# Reshaping a nanobody against a Bacillota nucleotidyltransferase domain protein

We started from a 120-residue nanobody that sat across a helix and its neighboring loops on a nucleotidyltransferase domain-containing protein from Bacillota. All the structures here, and all the effects on binding, came from computational prediction and not from laboratory tests.

The target: MSKEVVQVRILELNHILEELRSALCHIFGNKLNHIWLYGSYARGDNDEESDLDILALVDLSKNELAAYRREVSDLSSELDLQYGVLLSIKLQDTETFHRYSDSLPFFQNVIKEGISIV

The starting nanobody: QVQLQESGGGLVQAGGSLRLSCAASGSTGTIFLAGWYRQAPGKQRELVAAIMNGGLTQYANSVKGRFTISRDNAANTVYLQMNSLKPEDTAVYYCNVLLVTPGRRLNDYWGQGTQVTVSS

This is the structural model for those sequences.
Amino acid sequence: MSKEVVQVRILELNHILEELRSALCHIFGNKLNHIWLYGSYARGDNDEESDLDILALVDLSKNELAAYRREVSDLSSELDLQYGVLLSIKLQDTETFHRYSDSLPFFQNVIKEGISIV
Amino acid sequence: QVQLQESGGGLVQAGGSLRLSCAASGSTGTIFLAGWYRQAPGKQRELVAAIMNGGLTQYANSVKGRFTISRDNAANTVYLQMNSLKPEDTAVYYCNVLLVTPGRRLNDYWGQGTQVTVSS
Repeated sequence: MSKEVVQVRILELNHILEELRSALCHIFGNKLNHIWLYGSYARGDNDEESDLDILALVDLSKNELAAYRREVSDLSSELDLQYGVLLSIKLQDTETFHRYSDSLPFFQNVIKEGISIV
Repeated sequence: QVQLQESGGGLVQAGGSLRLSCAASGSTGTIFLAGWYRQAPGKQRELVAAIMNGGLTQYANSVKGRFTISRDNAANTVYLQMNSLKPEDTAVYYCNVLLVTPGRRLNDYWGQGTQVTVSS
């Protein structure tokens, strides 16, 4: 089995990130607050099996955000098929993120290590 | 203000070597992703080689085994070592660098290009 079968093609990474940004802006419009790249890609310790980890902060309530989960899941699957990436998009309401940014380890790690795509 | 300074191009005989450099001057950021692109007359720009902040590299099939991308993080400089050059490698070569600047924002920069000409 070739290792290249599961490898994220870094030659296309800039294009993937721009396409992702554009698609999320289309879905959420002016409600899109921020897009973070986090995890191993942001730290620089990613490998061929690493997820491309994205956190989208959206100015919608938790209940409103739930209505977008299928659309965002479809986007992730489409990009996974097109580019051979292991894309992981987490949707997060901005209010909860800021409320717990100083107390929840996950949010702290995103702020500490994350890279803003916008 | 960040500027990319490419150097190292020129005229070389087939089978020869060149080393391209791309220095990101005026930057307080760090390289997240850097790449070399090339464009021959009448052709579309193509990505040749890329390197990530963790050192992972990838190459276009047409240059695999002949070209090596590397970087010097202290100098914010990216290099392309081009060996066993062929006439089809003739093109303008462009450096592209994605920097993580203070505030952890990703910013995209392009060089102005350096000509590489490989004679038969």

Numbering runs sequentially along each chain, with no antibody scheme. In CDR1, F32 and L33 lay against the target's L13, with F32 also reaching L37 and I115. CDR2 and the framework's L47 covered the target's I10 and L11. CDR3 met the target's helix at N14 and paired backbone to backbone with its S116.

Each trial made one or more swaps in the nanobody and was compared with the reference, the best design up to that point.

## L33I + T57Y + L98D

The nanobody's L33 rested on the target's L13 and N14, T57 grazed I10, and L98 leaned on N14. With all three replaced, the design was expected to be a much weaker binder. No reliable pose emerged. Putting a charge in place of the leucine at 98 may have been costly, but the swaps were not separated.

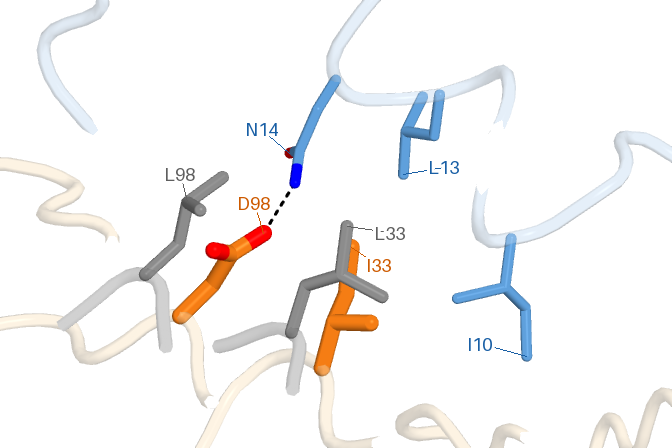
L33I and L98D near the target's I10, L13 and N14, with old side chains gray, new ones orange and target residues blue. In every panel, a dashed line is a polar contact in that particular model; the text goes by what most predictions agree on, which may be fewer bonds.

## R105M

R105, in CDR3, only brushed the target's S116 and V118. Methionine there was expected to reduce affinity. It reached the target's L17 and paired with S116 through the backbone, but the pose shifted: the nanobody's Q58 lost hydrogen bonds to V8 and L11, and M52 left L13. The new hydrophobic contact apparently came at the expense of CDR2's fit.

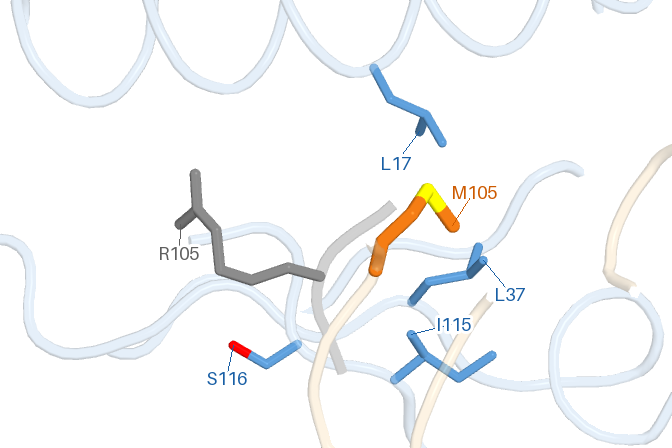
R105M beside the target's L17, L37, I115 and S116, with the old binder laid onto the new pose.

## N96H

N96, at the base of CDR3, made only glancing contact with the target's N14. The swap was expected to leave affinity about where it was. Histidine settled against N14, suggesting room for a larger polar group but little reward for it.

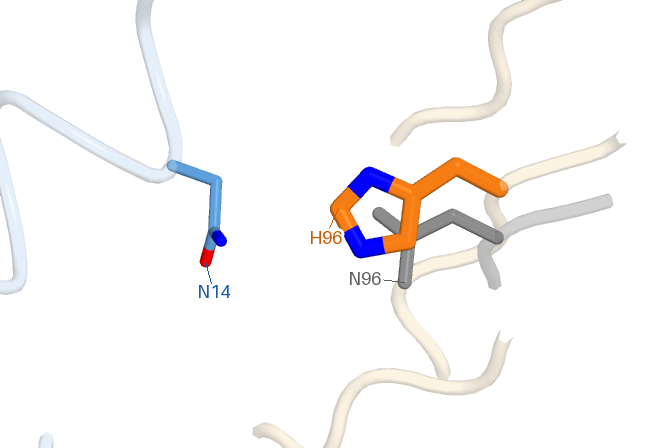
N96H next to the target's N14.

## L56F + Q58E + D108P

L56 lay on the target's I10, Q58 hydrogen-bonded to the backbone of V8, I10 and L11, and D108 grazed N14. The variant was expected to bind about as well as the reference. F56 added contact with the target's E48, and E58 formed a salt bridge with R9 while keeping the bonds to I10 and L11. P108 stayed peripheral. Salt bridges near solvent often yield little, though gains and losses could also have canceled.

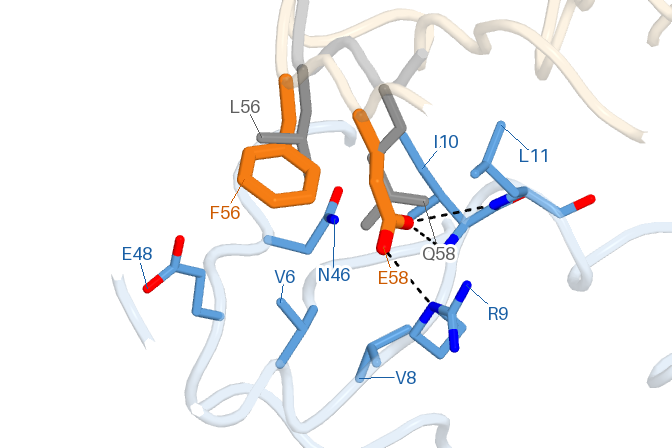
Q58E and L56F with the target's V8, R9, I10, L11 and E48.

## F32A + N53Q + V100A

F32 spanned the target's L13, L37 and I115, N53 skimmed the stretch from Y41 to G44, and V100 rested on I115. Together these swaps were expected to reduce affinity sharply, and the model could not place the nanobody with confidence. The alanines probably stripped too much cover from the hydrophobic patch around I115, although no single swap could be blamed.

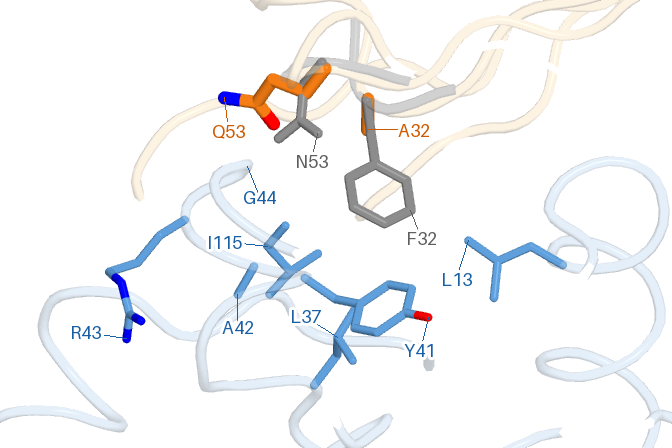
F32A and N53Q near the target's L13, L37, Y41 and I115, with the variant laid onto the earlier design's pose.

## G54N + V100A + R104K

G54 lay at the edge of the target's G44, V100 met I115, and R104 hydrogen-bonded to the backbone of E113 and G114. A far weaker binder was expected, again without a dependable pose. V100A was shared with the previous trial, which made it a suspect, but lysine might also have failed to reproduce arginine's hydrogen bonds.

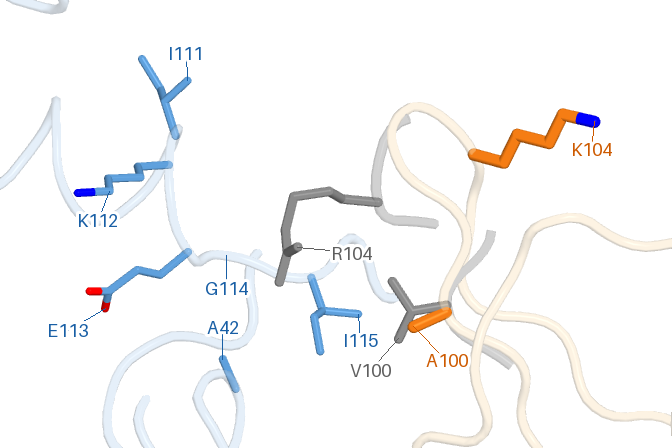
R104K and V100A beside the target's I111 to I115, with the variant laid onto the earlier design's pose.

## A50L + L56W + R105A

In CDR2, A50 sat against the target's I10 and L11, and L56 against I10. R105 lightly touched S116 and V118. The combination was expected to reduce affinity greatly and gave no trustworthy pose. Two bulkier side chains may have crowded the I10 loop, though losing the arginine could have contributed.

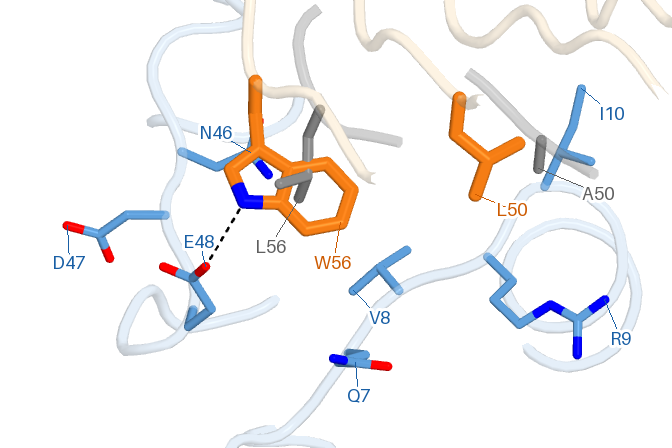
L56W and A50L near the target's V8, R9, I10 and N46.

## A50V + G54N + R104Q

Here A50 again faced the target's I10 and L11, G54 bordered G44, and R104 held the backbone of E113 and G114. This design was expected to be a stronger binder, and it became the reference.

V50 kept both hydrophobic partners with a little more volume. N54 hydrogen-bonded to the target's G44 backbone and to N46. Q104 bonded to the backbone of I111 and G114, at the end of a helix, and preserved the pairing with S116. Elsewhere, the nanobody's M52 gained N46 while L56 left I10. Amides suit exposed backbone because they can both donate and accept hydrogen bonds, but the credit belonged to the three swaps as a set.

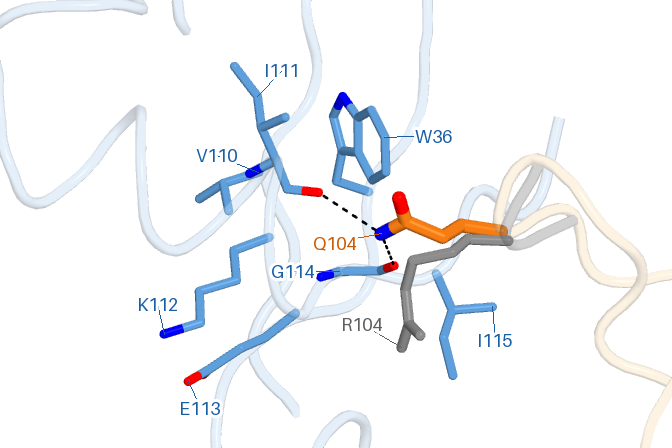
R104Q with the target's I111, K112, E113 and G114.

## D108N

In the new reference, CDR3's D108 sat close to the target's E18, one negative charge beside another. Asparagine was expected to enhance affinity, and it was carried forward. N108 hydrogen-bonded to the target's N14, and the framework's L47 picked up E12. The swap probably relieved repulsion while keeping the same size and adding a hydrogen bond donor. Proline had also removed this charge, with no net gain, but in a different background and without such a donor.

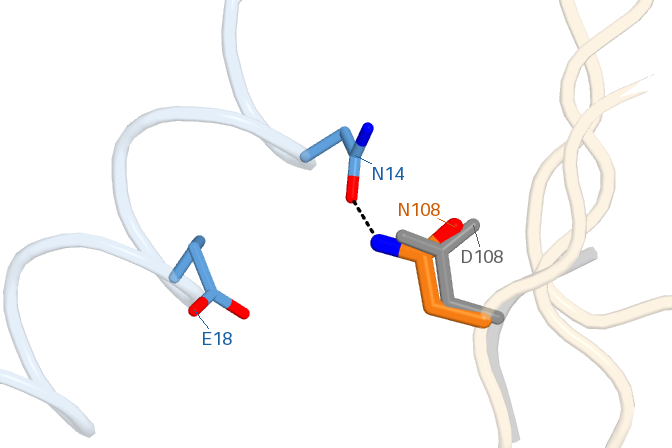
D108N facing the target's N14 and E18.

## V100W

V100 was one of the nanobody's contacts with the target's I115. With tryptophan, the design was expected to be a weaker binder. W100 still touched I115, but Q104 lost its bonds to the backbone of I111 and G114, and Q58 lost its bond to V8. The large ring likely nudged CDR3 out of place without finding a new partner.

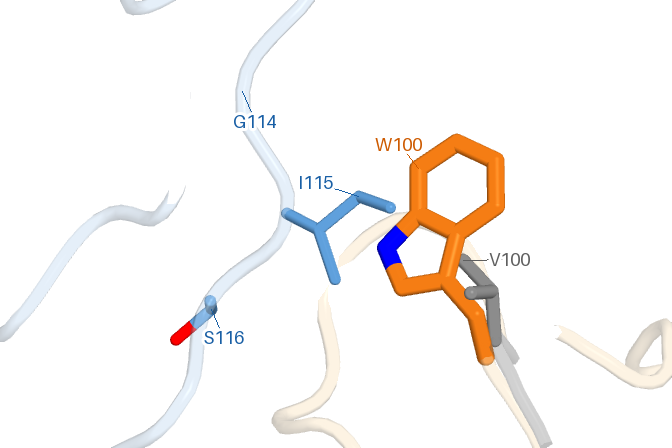
V100W against the target's G114, I115 and S116.

## T28S

T28, in CDR1, had no lasting contact with the target. No real change in affinity was expected from serine, which also stayed clear. The nanobody's L47 let go of the target's E12, apparently at little cost.

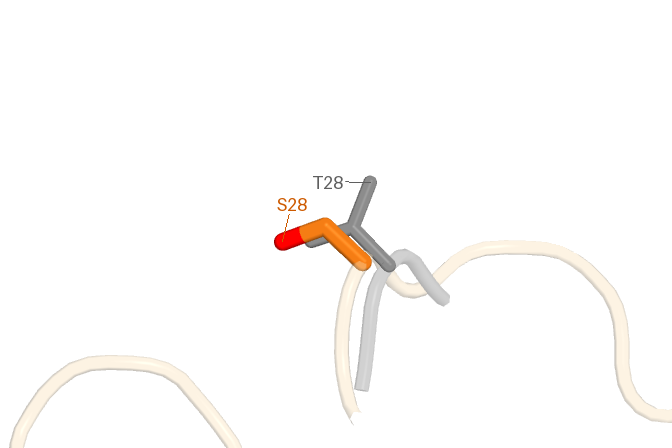
T28S, with no target residue close enough to be drawn.

## L98T

L98 lay against N14 on the target's helix. This single swap was expected to reduce affinity severely. T98 did form a hydrogen bond to N14, but the nanobody's L47 lost E12, Q58 lost its bond to V8, and Q104 lost its bond to I111. Leucine's nonpolar bulk probably helped seat the interface, and a hydrogen bond from a smaller residue could not replace it.

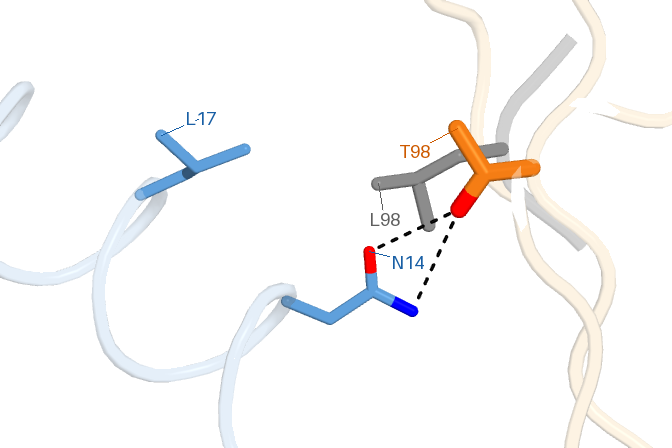
L98T beside the target's N14 and L17.

## Q104Y

Q104 was hydrogen-bonded to the target's backbone at I111, K112 and G114. The tyrosine variant was expected to be a much weaker binder. Only the backbone pairing with S116 survived. A rigid ring presumably could not present donors to this helix end as flexible glutamine or arginine could.

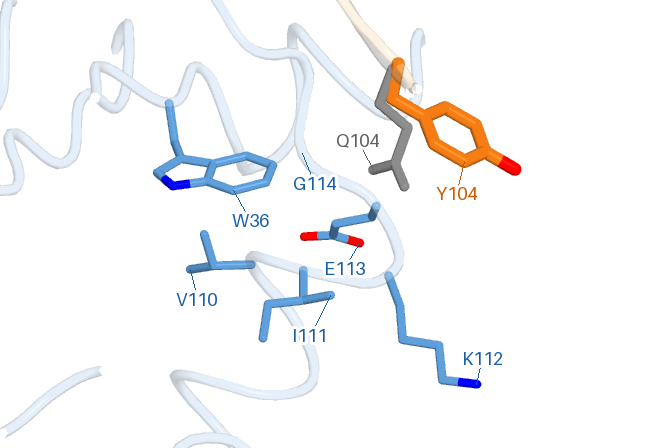
Q104Y near the target's I111, K112, E113 and G114.

## M52H

M52, in CDR2, nestled against the target's I10 and L13. Histidine was expected to reduce affinity. It touched L11 instead, while the nanobody's V50 lost both I10 and L11, and L47 traded L11 for I10. A new bond from the nanobody's Y37 to the target's N14 did not compensate. Flexible, nonpolar methionine seemed to fit this hydrophobic surface better than a polar ring.

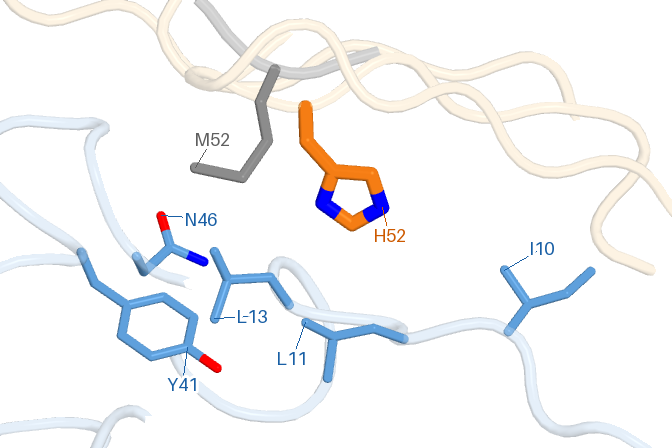
M52H among the target's I10, L11, L13 and Y41.

## V50I

V50 sat on the target's I10 and L11, and isoleucine added a single carbon. The result was expected to be a weaker binder. I50 kept both partners, but the nanobody's L47 lost E12 and N108 lost its bond to N14. The space was probably already full, which would also fit the earlier combination containing A50L.

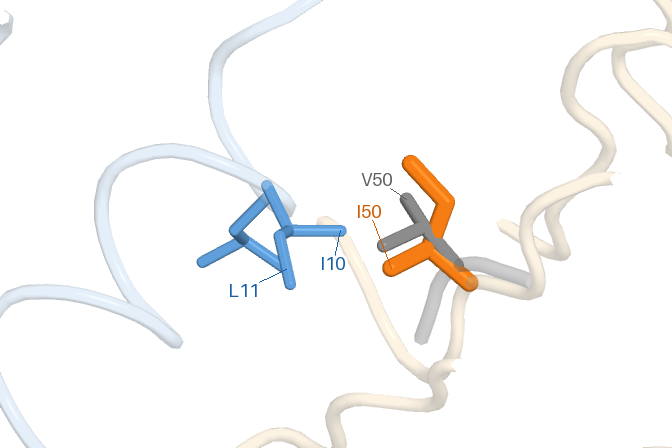
V50I against the target's I10 and L11.

## L33F + N53R + R105M

L33 covered the target's L13 and N14, N53 grazed G44, and R105 by now hydrogen-bonded to the backbone of V118. The three swaps were expected to reduce affinity. F33 kept its partners, R53 bonded to the A42 backbone, and M105 lay on S116 and V118 without arginine's hydrogen bond. Other contacts came and went, including the loss of N108's bond to N14. R105M had been unfavorable alone, so it plausibly contributed here.

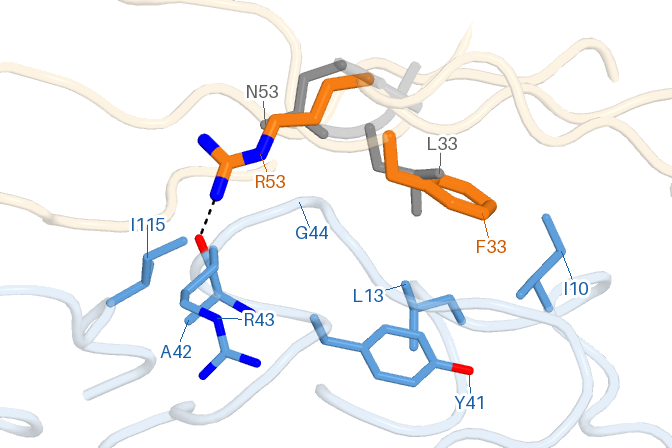
L33F and N53R near the target's L13, Y41, A42 and G44.

## N96T + L98Y + Q104I

In the reference, N96 hydrogen-bonded to the target's N14, L98 leaned on that same residue, and Q104 held the backbone from I111 to G114. The variant was expected to be a far weaker binder, and its placement was uncertain. Isoleucine's side chain cannot form hydrogen bonds, and position 98 had already proved sensitive, so several causes were possible.

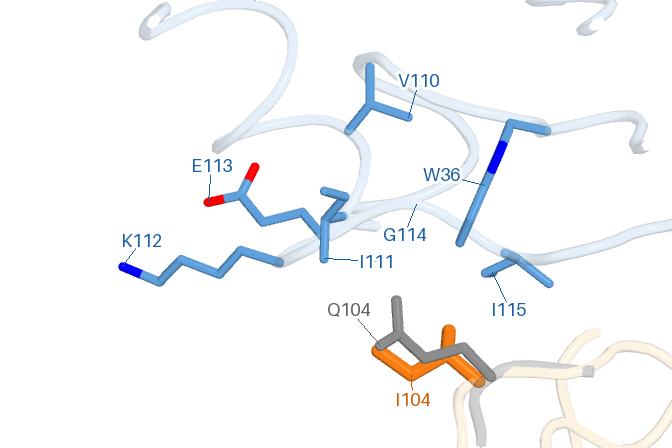
Q104I beside the target's I111, K112, E113 and G114.

## T30S

T30, in CDR1, made no consistent contact with the target. Affinity was expected to stay essentially unchanged. Serine made no contact either, so the missing methyl group seemed unimportant, and the reference kept its threonine.

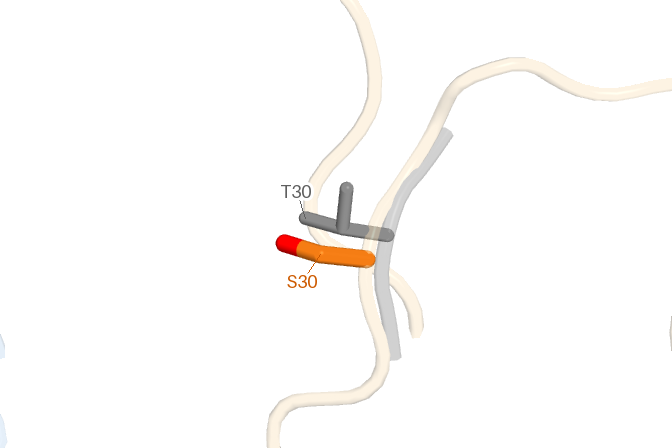
T30S, with no target residue near enough to be shown.

## T30S + Y59E + T101D

T30 in CDR1 and T101 in CDR3 stood clear of the target, while Y59 in CDR2 just brushed L11. Together these swaps were expected to enhance affinity, and the variant became the reference. E59 still only brushed L11, S30 and D101 stayed clear, and Q58 lost its bond to V8. The contacts did not explain the gain. Since T30S alone had been neutral, one or both acidic swaps may have mattered, perhaps through loop shape or longer-range electrostatics.

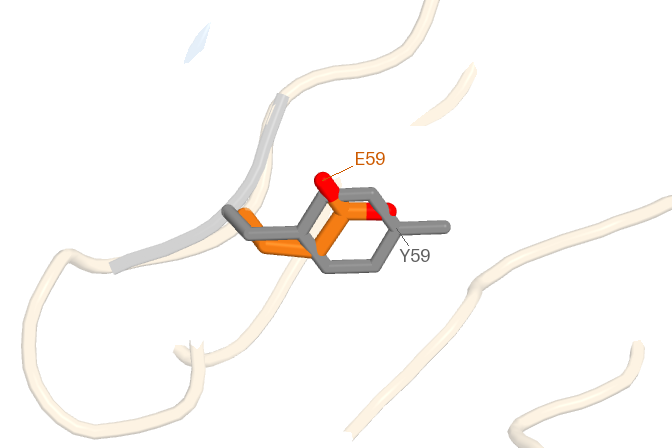
Y59E, with no target residue within drawing range.

## The resulting design and what the target asks for

The best design overall carried T30S + A50V + G54N + Y59E + T101D + R104Q + D108N. It was expected to be a much stronger binder than the starting nanobody, and its interface was modelled with confidence.

Its sequence: QVQLQESGGGLVQAGGSLRLSCAASGSTGSIFLAGWYRQAPGKQRELVAVIMNNGLTQEANSVKGRFTISRDNAANTVYLQMNSLKPEDTAVYYCNVLLVDPGQRLNNYWGQGTQVTVSS

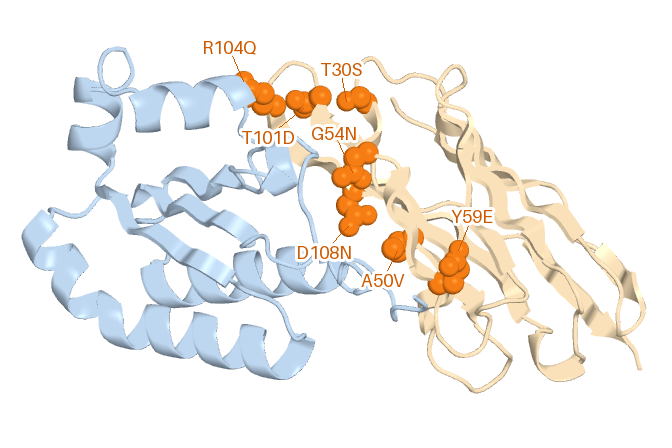
The whole final complex, with the target pale blue, the binder pale orange and side chains that differ from the start as orange spheres.

The predictions favored closely fitted hydrophobic side chains at the center. The nanobody's L47, V50 and M52 covered the target's I10 and L11, while F32, L33, V100 and L106 covered the patch around L13, L37 and I115. Size mattered: valine was preferred to isoleucine at 50 and to tryptophan at 100, and leucine at 98 was strongly preferred to threonine.

Around that center, the predictions favored neutral amides. The nanobody's Q58, N54 and Q104 bonded to exposed target backbone at I10 and L11, at G44, and at I111 and G114, respectively. N96 and N108 met the target's N14, with N108 also bonding to E18. CDR3's backbone pairing with S116 persisted, and arginine was preferred to methionine at 105.

The predictions argued against a negative charge at 108 beside the target's E18, a polar ring at 52, an aromatic ring at 104, and extra bulk where the fit was already snug. A new contact at the swapped residue was a poor guide on its own, because several such gains came with losses elsewhere in the interface.